# Designing a minibinder for a Fusarium methyltransferase domain

The target is a methyltransferase type 11 domain-containing protein from the Fusarium fujikuroi species complex.

Target sequence: MDQRRRCSPERSSLPNHSFSHITMNFVMHIIPDPAAVLRDTLRILRPGGLVAFVVPHASNGHDGGWVPDLRSALESLPFQTSFPDPMPVALHGKPEWVEPEGIKTEMVRHGFVDTKVETVDLIHPVANAEGFLASFGMMVKWIINMYWTVEQKDQYEDGFNKMLVEHLQIKHGGNGWDLKSTVILVTAQTPH

Starting binder: MKDKIKILFFNVEDFFSGNFPQVIEFDPDDIDIEKLRKLILKQAINLMFGDDDEDIEDELKKI

Predicted complex (target, then binder):
Amino acid sequence: MDQRRRCSPERSSLPNHSFSHITMNFVMHIIPDPAAVLRDTLRILRPGGLVAFVVPHASNGHDGGWVPDLRSALESLPFQTSFPDPMPVALHGKPEWVEPEGIKTEMVRHGFVDTKVETVDLIHPVANAEGFLASFGMMVKWIINMYWTVEQKDQYEDGFNKMLVEHLQIKHGGNGWDLKSTVILVTAQTPH
Amino acid sequence: MKDKIKILFFNVEDFFSGNFPQVIEFDPDDIDIEKLRKLILKQAINLMFGDDDEDIEDELKKI
């Protein structure tokens, strides 16, 4: 029997030992089976190959990145939204994948060597409210889809982006501002 | 290693859109861990904060 019909992310068609380097940006905290991703990564990297990935740190769910600006906009709505506080950062529900110690344990368990786990604080200027929406519109859409009722989406979703921009223009005085977030950078190597 | 550097770039936009990841083959100069760290952090900033950025190949030439 063919057992290769497991989770689709772990079943890439890429050949064994075909890559020297793999990078994964902001996926390991959302893919439903990140352990399967690590197994596939180990398979397609050649011996001594390098992997790097970045995830948001769990602490962002309180006050990091886009979270405070979206929360204040949601609080300005005429209805109570179901936006979590703190926001779950590991969207697959596996919090070890957004914590440095958990990630190190998983990398070692899967057989990677020379694992380095580093927390990095990022400060990124946002030029204006429209720039915020351009950068984080997919996250706004994800939040609405996850937490709004059908009635709320039918009534408010079409106008929300405009309300968000207007809210942030007022909140930030028509100026740009700095977003502060914490990410976890992970690098490791396959065995020789 | 005699083989070219071959890098797979997989990110959140590829995941949600179902696009194939970017693959770049590069002539033989090695990309060590520190260069890879710099590259992925720059890409993370661009993805998270929406900056327009140079092509990945152009970024690789700079490192």
């Amino acid at each position: 029997m063919d057992q290769r019909r497991r989770c689709s992310p772990e079943r890439s068609s890429l050949p064994n030992h075909s890559f020297s380097h793999i990078t994964m940006n902001f996926v390991m905290h959302i893919i439903p089976d990140p352990a399967a991703v690590l197994r596939d990564t180990l398979r397609i990297l050649r011996p001594g190959g390098l992997v790097a990935f970045v995830v948001p740190h769990a602490s962002n769910g309180h006050d990091g990145g886009w979270v405070p600006d979206l929360r204040s906009a949601l609080e300005s709505l005429p209805f109570q939204t179901s936006f979590p506080d703190p926001m779950p950062v590991a969207l697959h529900g596996k919090p070890e994948w957004v914590e440095p110690e958990g990630i190190k344990t998983e990398m070692v368990r899967h057989g990677f060597v020379d694992t380095k786990v580093e927390t990095v604080d990022l400060i990124h200027p946002v030029a204006n409210a429209e720039g915020f929406l351009a950068s984080f519109g997919m996250m706004v859409k994800w939040i609405i889809n996850m937490y709004w009722t059908v009635e709320q989406k039918d009534q408010y979703e079409d106008g929300f982006n405009k309300m968000l921009v207007e809210h942030l223009q007022i909140k930030h005085g028509g100026n740009g501002w700095d977003l502060k977030s914490t990410v976890i950078l992970v690098t490791a190597q396959t065995p020789h | 290693m005699k083989d070219k550097i071959k890098i797979l770039f997989f990110n959140v936009e590829d995941f949600f859109s179902g696009n194939f990841p970017q693959v770049i083959e590069f002539d033989p100069d090695d990309i060590d861990i520190e260069k890879l760290r710099k590259l992925i952090l720059k890409q993370a900033i661009n993805l998270m904060f929406g900056d327009d950025d140079e092509d990945i190949e152009d970024e690789l030439k700079k490192i």

All structures and binding outcomes here are predictions from modelled interfaces, not measurements.

## Mutant 1: K6->R/F16->M/D52->K

The starting binder is the reference. Its K6 pairs with target S20 and H21, F16 touches target I30 and W142, and D52 has no stable partner. Is this mutant a weaker or stronger predicted binder?

Result: Apparently neither, so the reference stays. Binder R6 keeps the backbone pairing and adds a hydrogen bond to target S18, while M16 loses contact. These changes may be minor or may cancel.

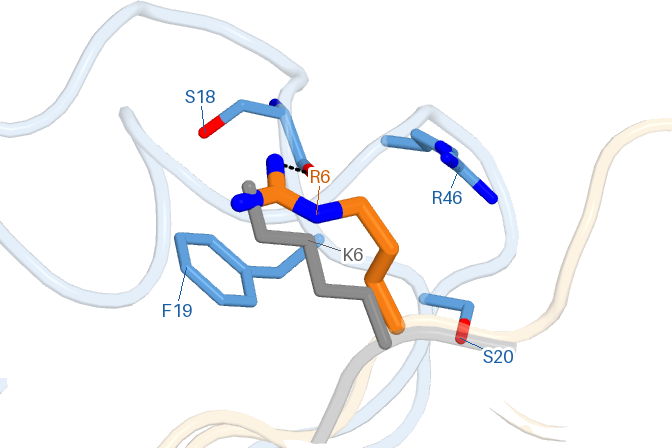
K6->R (old side chain gray, new orange) beside target S18, F19, S20 and R46 (blue). These views use one predicted model apiece and draw its polar contacts as dashes; the discussion ignores those that don't recur across predictions.

## Mutant 2: R37->F/L41->S/M48->F

In the binder's second helix, R37 forms a salt bridge with target E118, L41 meets target V120 and L185, and M48 meets target F26. What happens to predicted binding?

Result: It likely falls sharply, and no reliable complex emerges. Losing both a charge pair and a hydrophobic contact may undermine this helix.

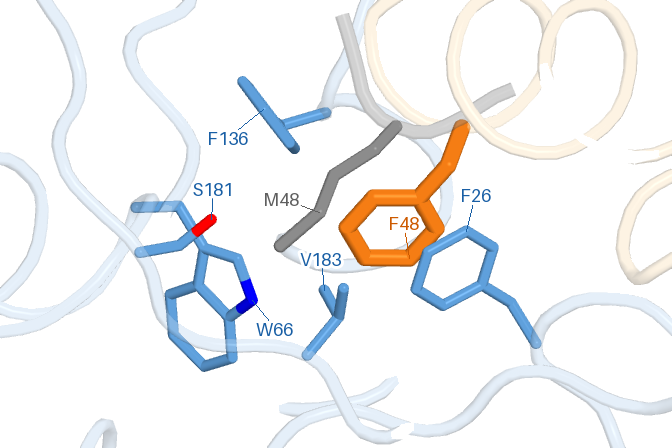
M48->F with target F26, W66 and F136.

## Mutant 3: I5->Y/V12->I/Q43->H

Binder I5 rests against target H21, V12 contacts target N25 and F26, and Q43 grazes target T23 and N25. Is the predicted effect on affinity positive, negative or null?

Result: Negative. Binder Y5 gains target S20 and I12 gains target I30, but binder I31 loses its hydrogen bond to target H21. The contacts give no clear explanation.

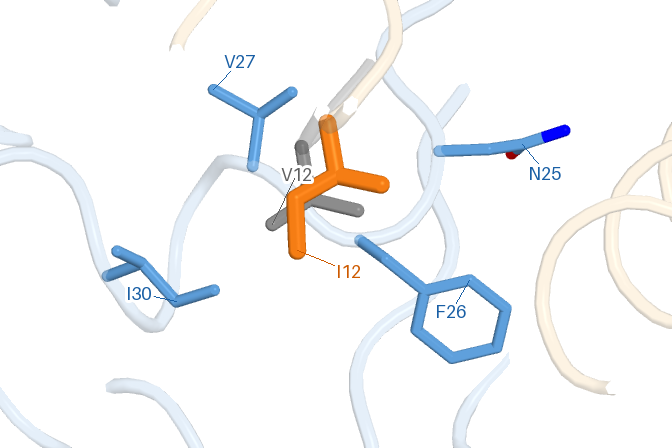
V12->I with target N25, F26, V27 and I30.

## Mutant 4: N11->T/F16->Y/I31->D

Binder N11 brushes target N25 and V27, F16 touches target I30 and W142, and the loop residue I31 lies against target H21. Is this a weaker or stronger predicted partner?

Result: Much weaker, it appears. Binder T11 and D31 disengage, Y16 keeps only target I30, and backbone bonds to target S20, N25 and R46 vanish. Aspartate may be a poor substitute for isoleucine's nonpolar surface.

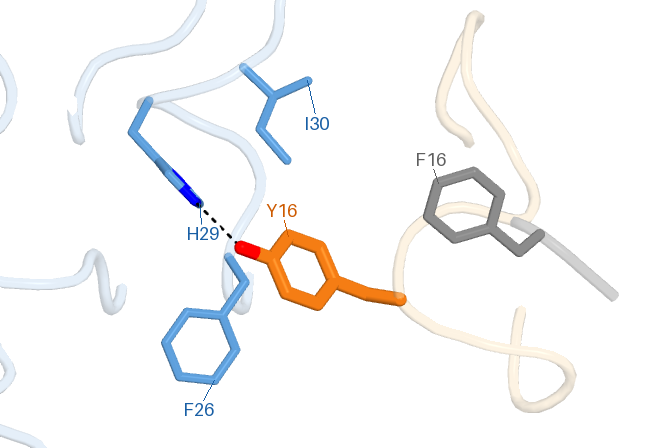
F16->Y near target F26, H29 and I30, with the old binder overlaid on the new pose.

## Mutant 5: F10->W/F15->L/L36->E

Binder F10 and F15 cover target V27, I30 and I31, while L36 nestles among target H21, T23, L50 and A52. How does modelled binding respond?

Result: It likely drops steeply, and the binder cannot be placed reliably. Burying glutamate in a largely nonpolar site is one plausible cause.

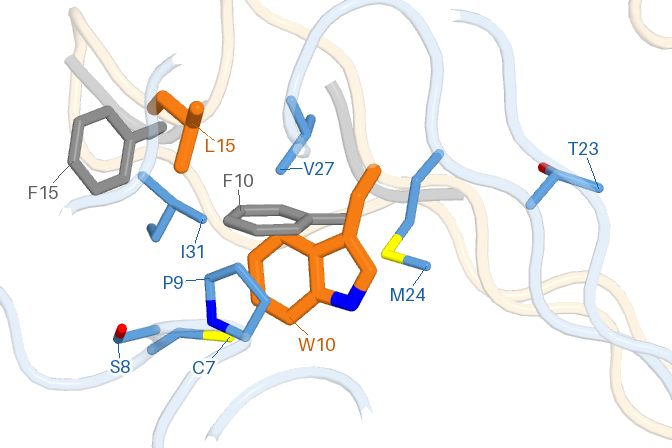
F10->W/F15->L with target P9, M24, V27 and I31.

## Mutant 6: L8->H/L36->V/R37->L

Binder L8, on the first strand, touches target F19 and I22. Binder L36 contacts target L50 and A52, and R37 pairs with target E118. Is the expected effect positive, negative or null?

Result: Strongly negative, with the binding arrangement left uncertain. Strand and helix contacts may be weakened together.

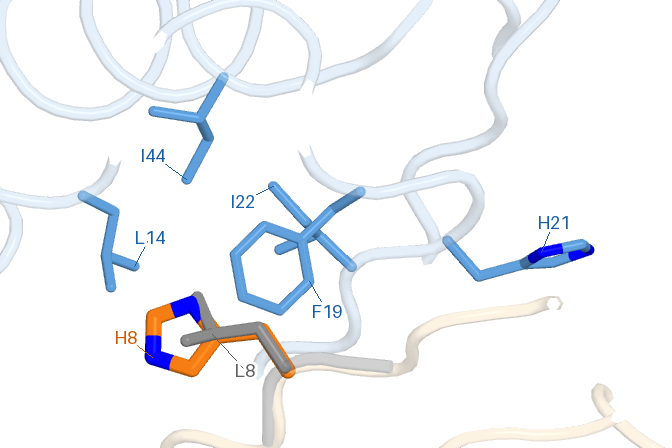
L8->H with target L14, F19, I22 and I44.

## Mutant 7: F9->L/F10->L/F15->P

Binder F9 touches target T23, F10 pairs with target T23 and N25, and F15, in the first helix, covers target I30 and I31. Is predicted binding weaker or stronger?

Result: Weaker, it appears. Binder L9 barely reaches its partner, L10 loses the backbone bond to target T23, and P15 makes no lasting contact. Proline may also distort the helix.

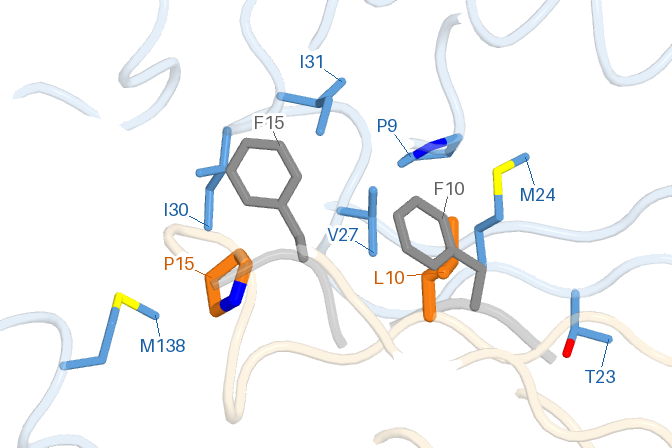
F10->L/F15->P with target M24, V27, I30 and I31.

## Mutant 8: K6->Q/V12->P/R37->K

Binder K6 pairs with target S20 and H21, V12 with target N25, and R37 with target E118. What happens to computed binding?

Result: It likely stays put, as does the reference. The strand pairing shifts and binder P12 loses target N25. Binder K37 preserves the salt bridge, suggesting that either positive side chain can serve.

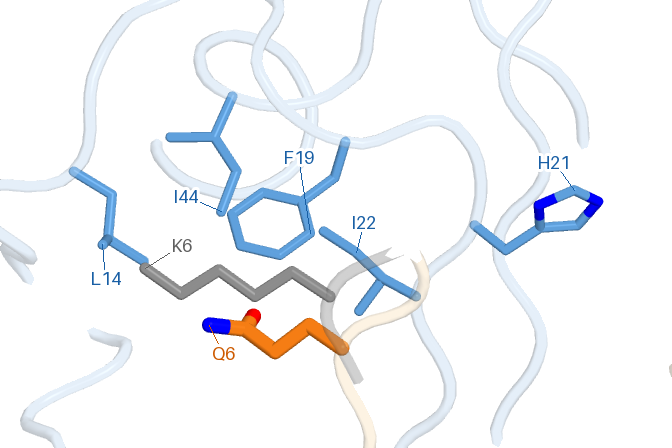
K6->Q near target F19, H21 and I22, with the old binder overlaid on the new pose.

## Mutant 9: I5->Y/F15->Y/F20->P

Binder I5 touches target H21, F15 covers target I30 and I31, and the loop residue F20 has no regular partner. Is the predicted effect positive, negative or null?

Result: Positive, and this becomes the reference. Binder Y5 adds target S20, Y15 keeps its contacts, and P20 grazes target C7. Binder L8 gains a hydrogen bond to target T23, and N11 settles against target N25. The strand may sit better, but no single mutation can be credited.

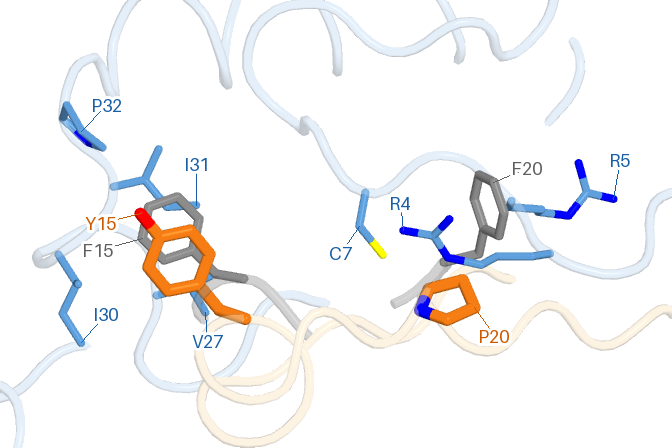
F15->Y/F20->P with target C7, I30, I31 and P32.

## Mutant 10: Y5->E/K6->M/L36->F

Binder Y5 and K6 lie along target S20 and H21, and L36 sits by target L50 and A52. Is this a weaker or stronger modelled partner?

Result: Weaker, it appears, although binder E5 forms a salt bridge with target R46 and M6 keeps its pairing. Binder F36 adds target V51, but its bulk may disturb the neighbouring loop, where I31 loses its hydrogen bond.

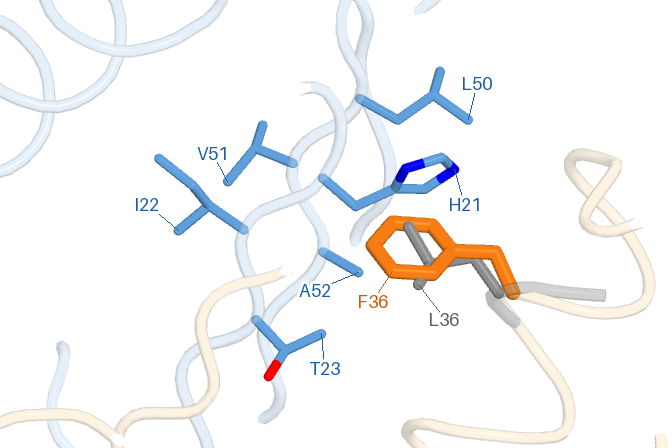
L36->F with target H21, T23, L50, V51 and A52.

## Mutant 11: E13->F/F16->M/I40->V

Binder E13 skims target M138, F16 touches target I30 and M138, and I40 spans target T23, N25 and A52 to V54. What happens to predicted binding?

Result: It likely holds level, so the reference stays. Binder F13 now lies against target M138, while M16 loses target I30 and V40 loses target F53. Gains and losses may balance.

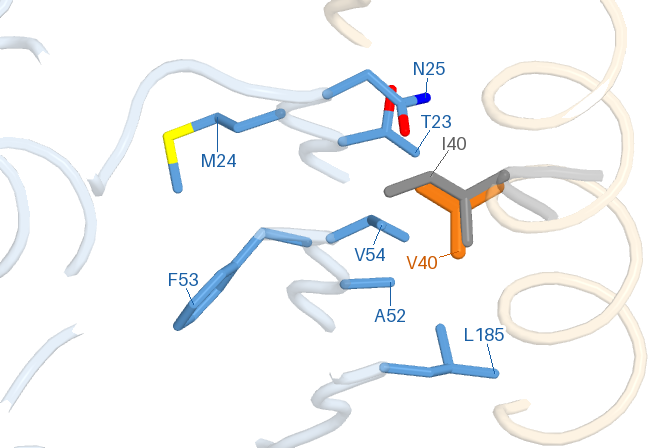
I40->V with target T23, N25, A52, F53 and V54.

## Mutant 12: L8->Y/G18->W/R37->Y

Binder L8 touches target F19 and I22, the loop residue G18 has no steady partner, and R37 pairs with target E118. Is the expected effect positive, negative or null?

Result: Strongly negative. Binder Y8 reaches target L14 and I44, and W18 reaches target R5 and R6, but F9, F10 and N11 lose contacts. The added bulk may unseat the strand, and Y37 offers only a hydrogen bond in place of the salt bridge.

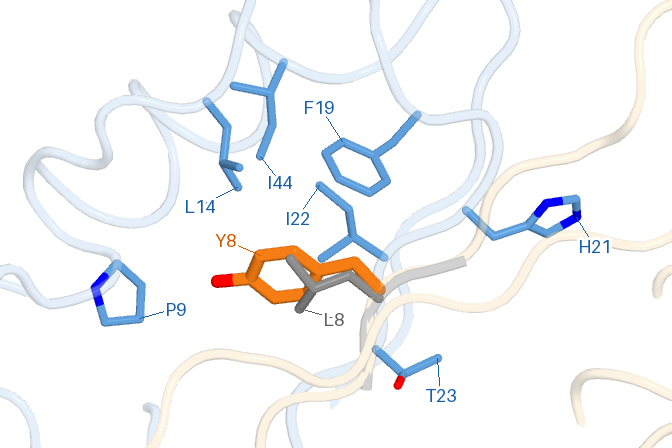
L8->Y with target L14, F19, I22 and I44.

## Mutant 13: L8->M/R37->Y/Q43->F

Binder L8 meets target F19 and I22, R37 meets target E118 and L185, and Q43 grazes target T23 and N25. Is predicted binding weaker or stronger?

Result: Weaker, it appears. Binder M8 keeps leucine's contacts, but Y37 and F43 have no stable partners. The missing salt bridge is a likely contributor.

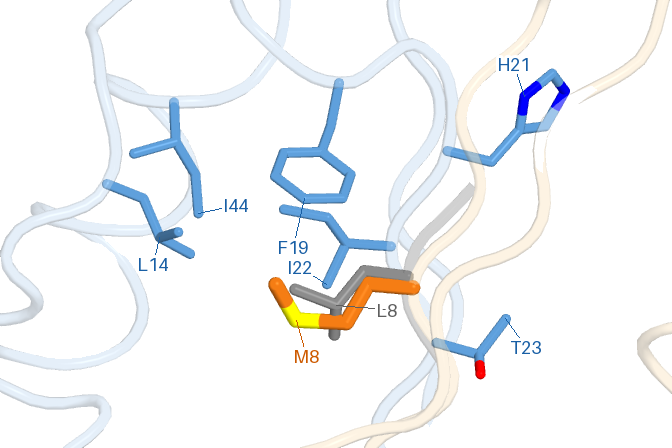
L8->M with target F19, H21, I22 and T23.

## Mutant 14: L8->H/V12->I/V23->A

Binder L8 and the second strand's V23 both touch target F19, while V12 contacts target N25 and F26. How does modelled binding respond?

Result: It likely goes down. All three positions keep their partners, though binder N11 loses target N25. Polar histidine and small alanine may cover target F19 less well.

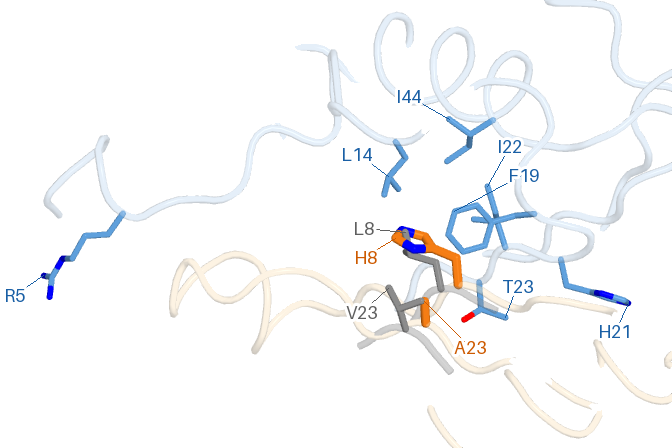
L8->H/V23->A with target L14, F19 and I22.

## Mutant 15: L8->V/I40->F/A44->G

Binder L8 touches target F19 and I22, I40 spans the target sheet from T23 to V54, and A44 meets target F26 and V54. Is the predicted effect positive, negative or null?

Result: Strongly negative. Binder F40 loses target N25, F53 and V54, G44 barely makes contact, and V8 loses a hydrogen bond to target T23. The ring may be too large, and glycine may loosen the helix.

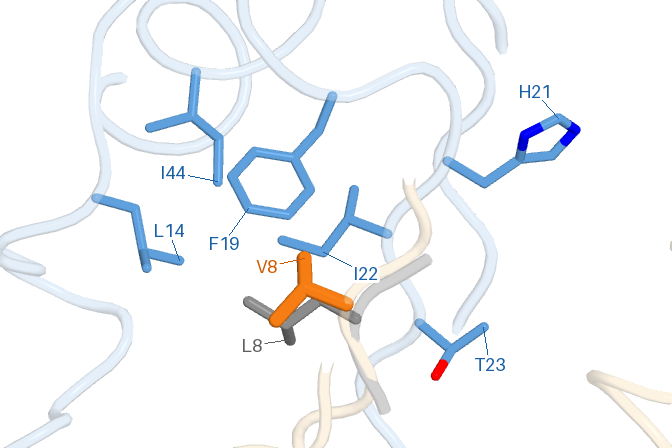
L8->V with target L14, F19, I22 and T23.

## Mutant 16: Y5->N/E13->F/F49->K

Binder Y5 touches target S20 and H21, E13 skims target M138, and F49, in the second helix, meets target H124 and P125. Is this a weaker or stronger predicted partner?

Result: Stronger, it appears, and it becomes the reference. Binder N5 hydrogen-bonds to target R46, F13 rests on target M138, and K49 only brushes target S135. A ring plausibly suits methionine, but E13->F also appeared in the neutral mutant 11, so the credit is uncertain.

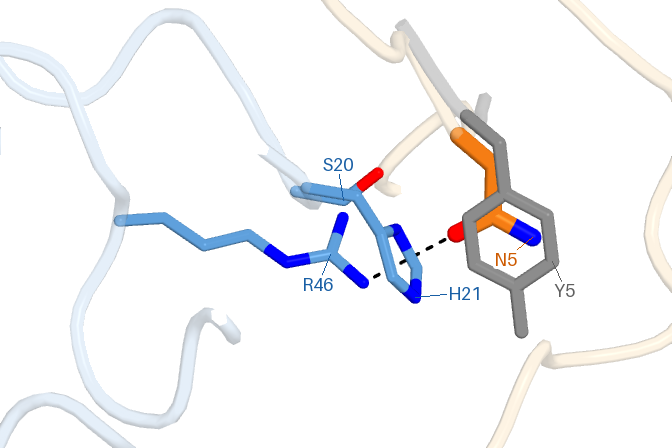
Y5->N with target S20, H21 and R46.

## Mutant 17: F16->I/D30->E/I31->E

Binder F16 covers target I30 and M138, D30 grazes target H21 and R46, and I31 lies against target H21. What happens to computed binding?

Result: It likely goes down. Binder I16 loses target I30, F13 loses target M138, E30 disengages, and E31 barely reaches target H21. As in mutant 4, an acid at position 31 may cost useful packing.

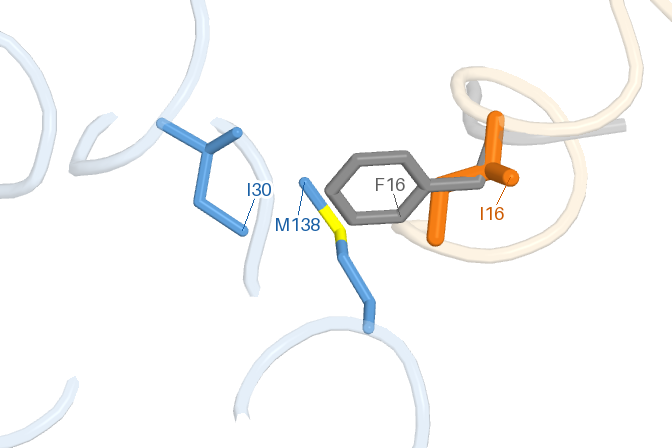
F16->I with target I30 and M138.

## Mutant 18: L8->E/G18->R/L47->M

Binder L8 touches target F19 and I22, G18 brushes target R6 and C7, and L47 meets target N25. Is the expected effect positive, negative or null?

Result: Strongly negative. Binder M47 adds target F26, but E8 loses target I22, R18 finds no partner, and N11 and V12 release target N25. A charge in the hydrophobic site at position 8 probably disturbs the strand.

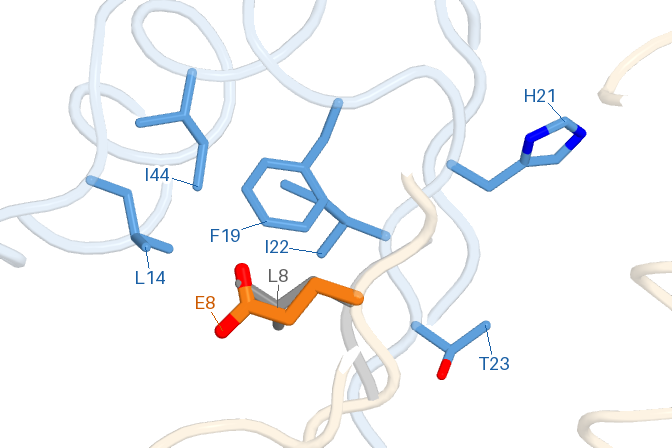
L8->E with target L14, F19, I22 and I44.

## What this target wants

The best design is mutant 16, predicted to bind far better than the start, with a confidently modelled interface. It carries I5->N/E13->F/F15->Y/F20->P/F49->K.

Final binder: MKDKNKILFFNVFDYFSGNPPQVIEFDPDDIDIEKLRKLILKQAINLMKGDDDEDIEDELKKI

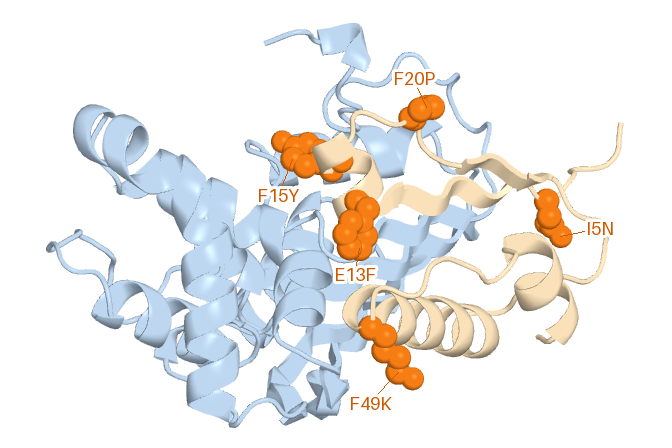
The final complex, with the target pale blue, the binder pale orange and the changed side chains as orange spheres.

Every mutant combines several changes, so single-position preferences are inferences. The predictions favor a binder strand, positions 6 to 10, paired with target S20 to N25. Leucine suits position 8 against target F19 and I22, since every replacement came in a poorer mutant. Aromatic residues at binder positions 10, 13, 15 and 16 cover target V27, I30, I31 and M138, though methionine is tolerated at 16.

On the binder's other contact surface, the predictions favor isoleucine at 31, leucine at 36, isoleucine or valine at 40, and arginine or lysine at 37 facing target E118. Positions 5, 6 and 49 can accept polar residues.

The predictions argue against acids at binder positions 8, 31 and 36, rings at 8, 36 and 40, and loss of the positive charge at 37. Extra contacts alone do not ensure better predicted binding.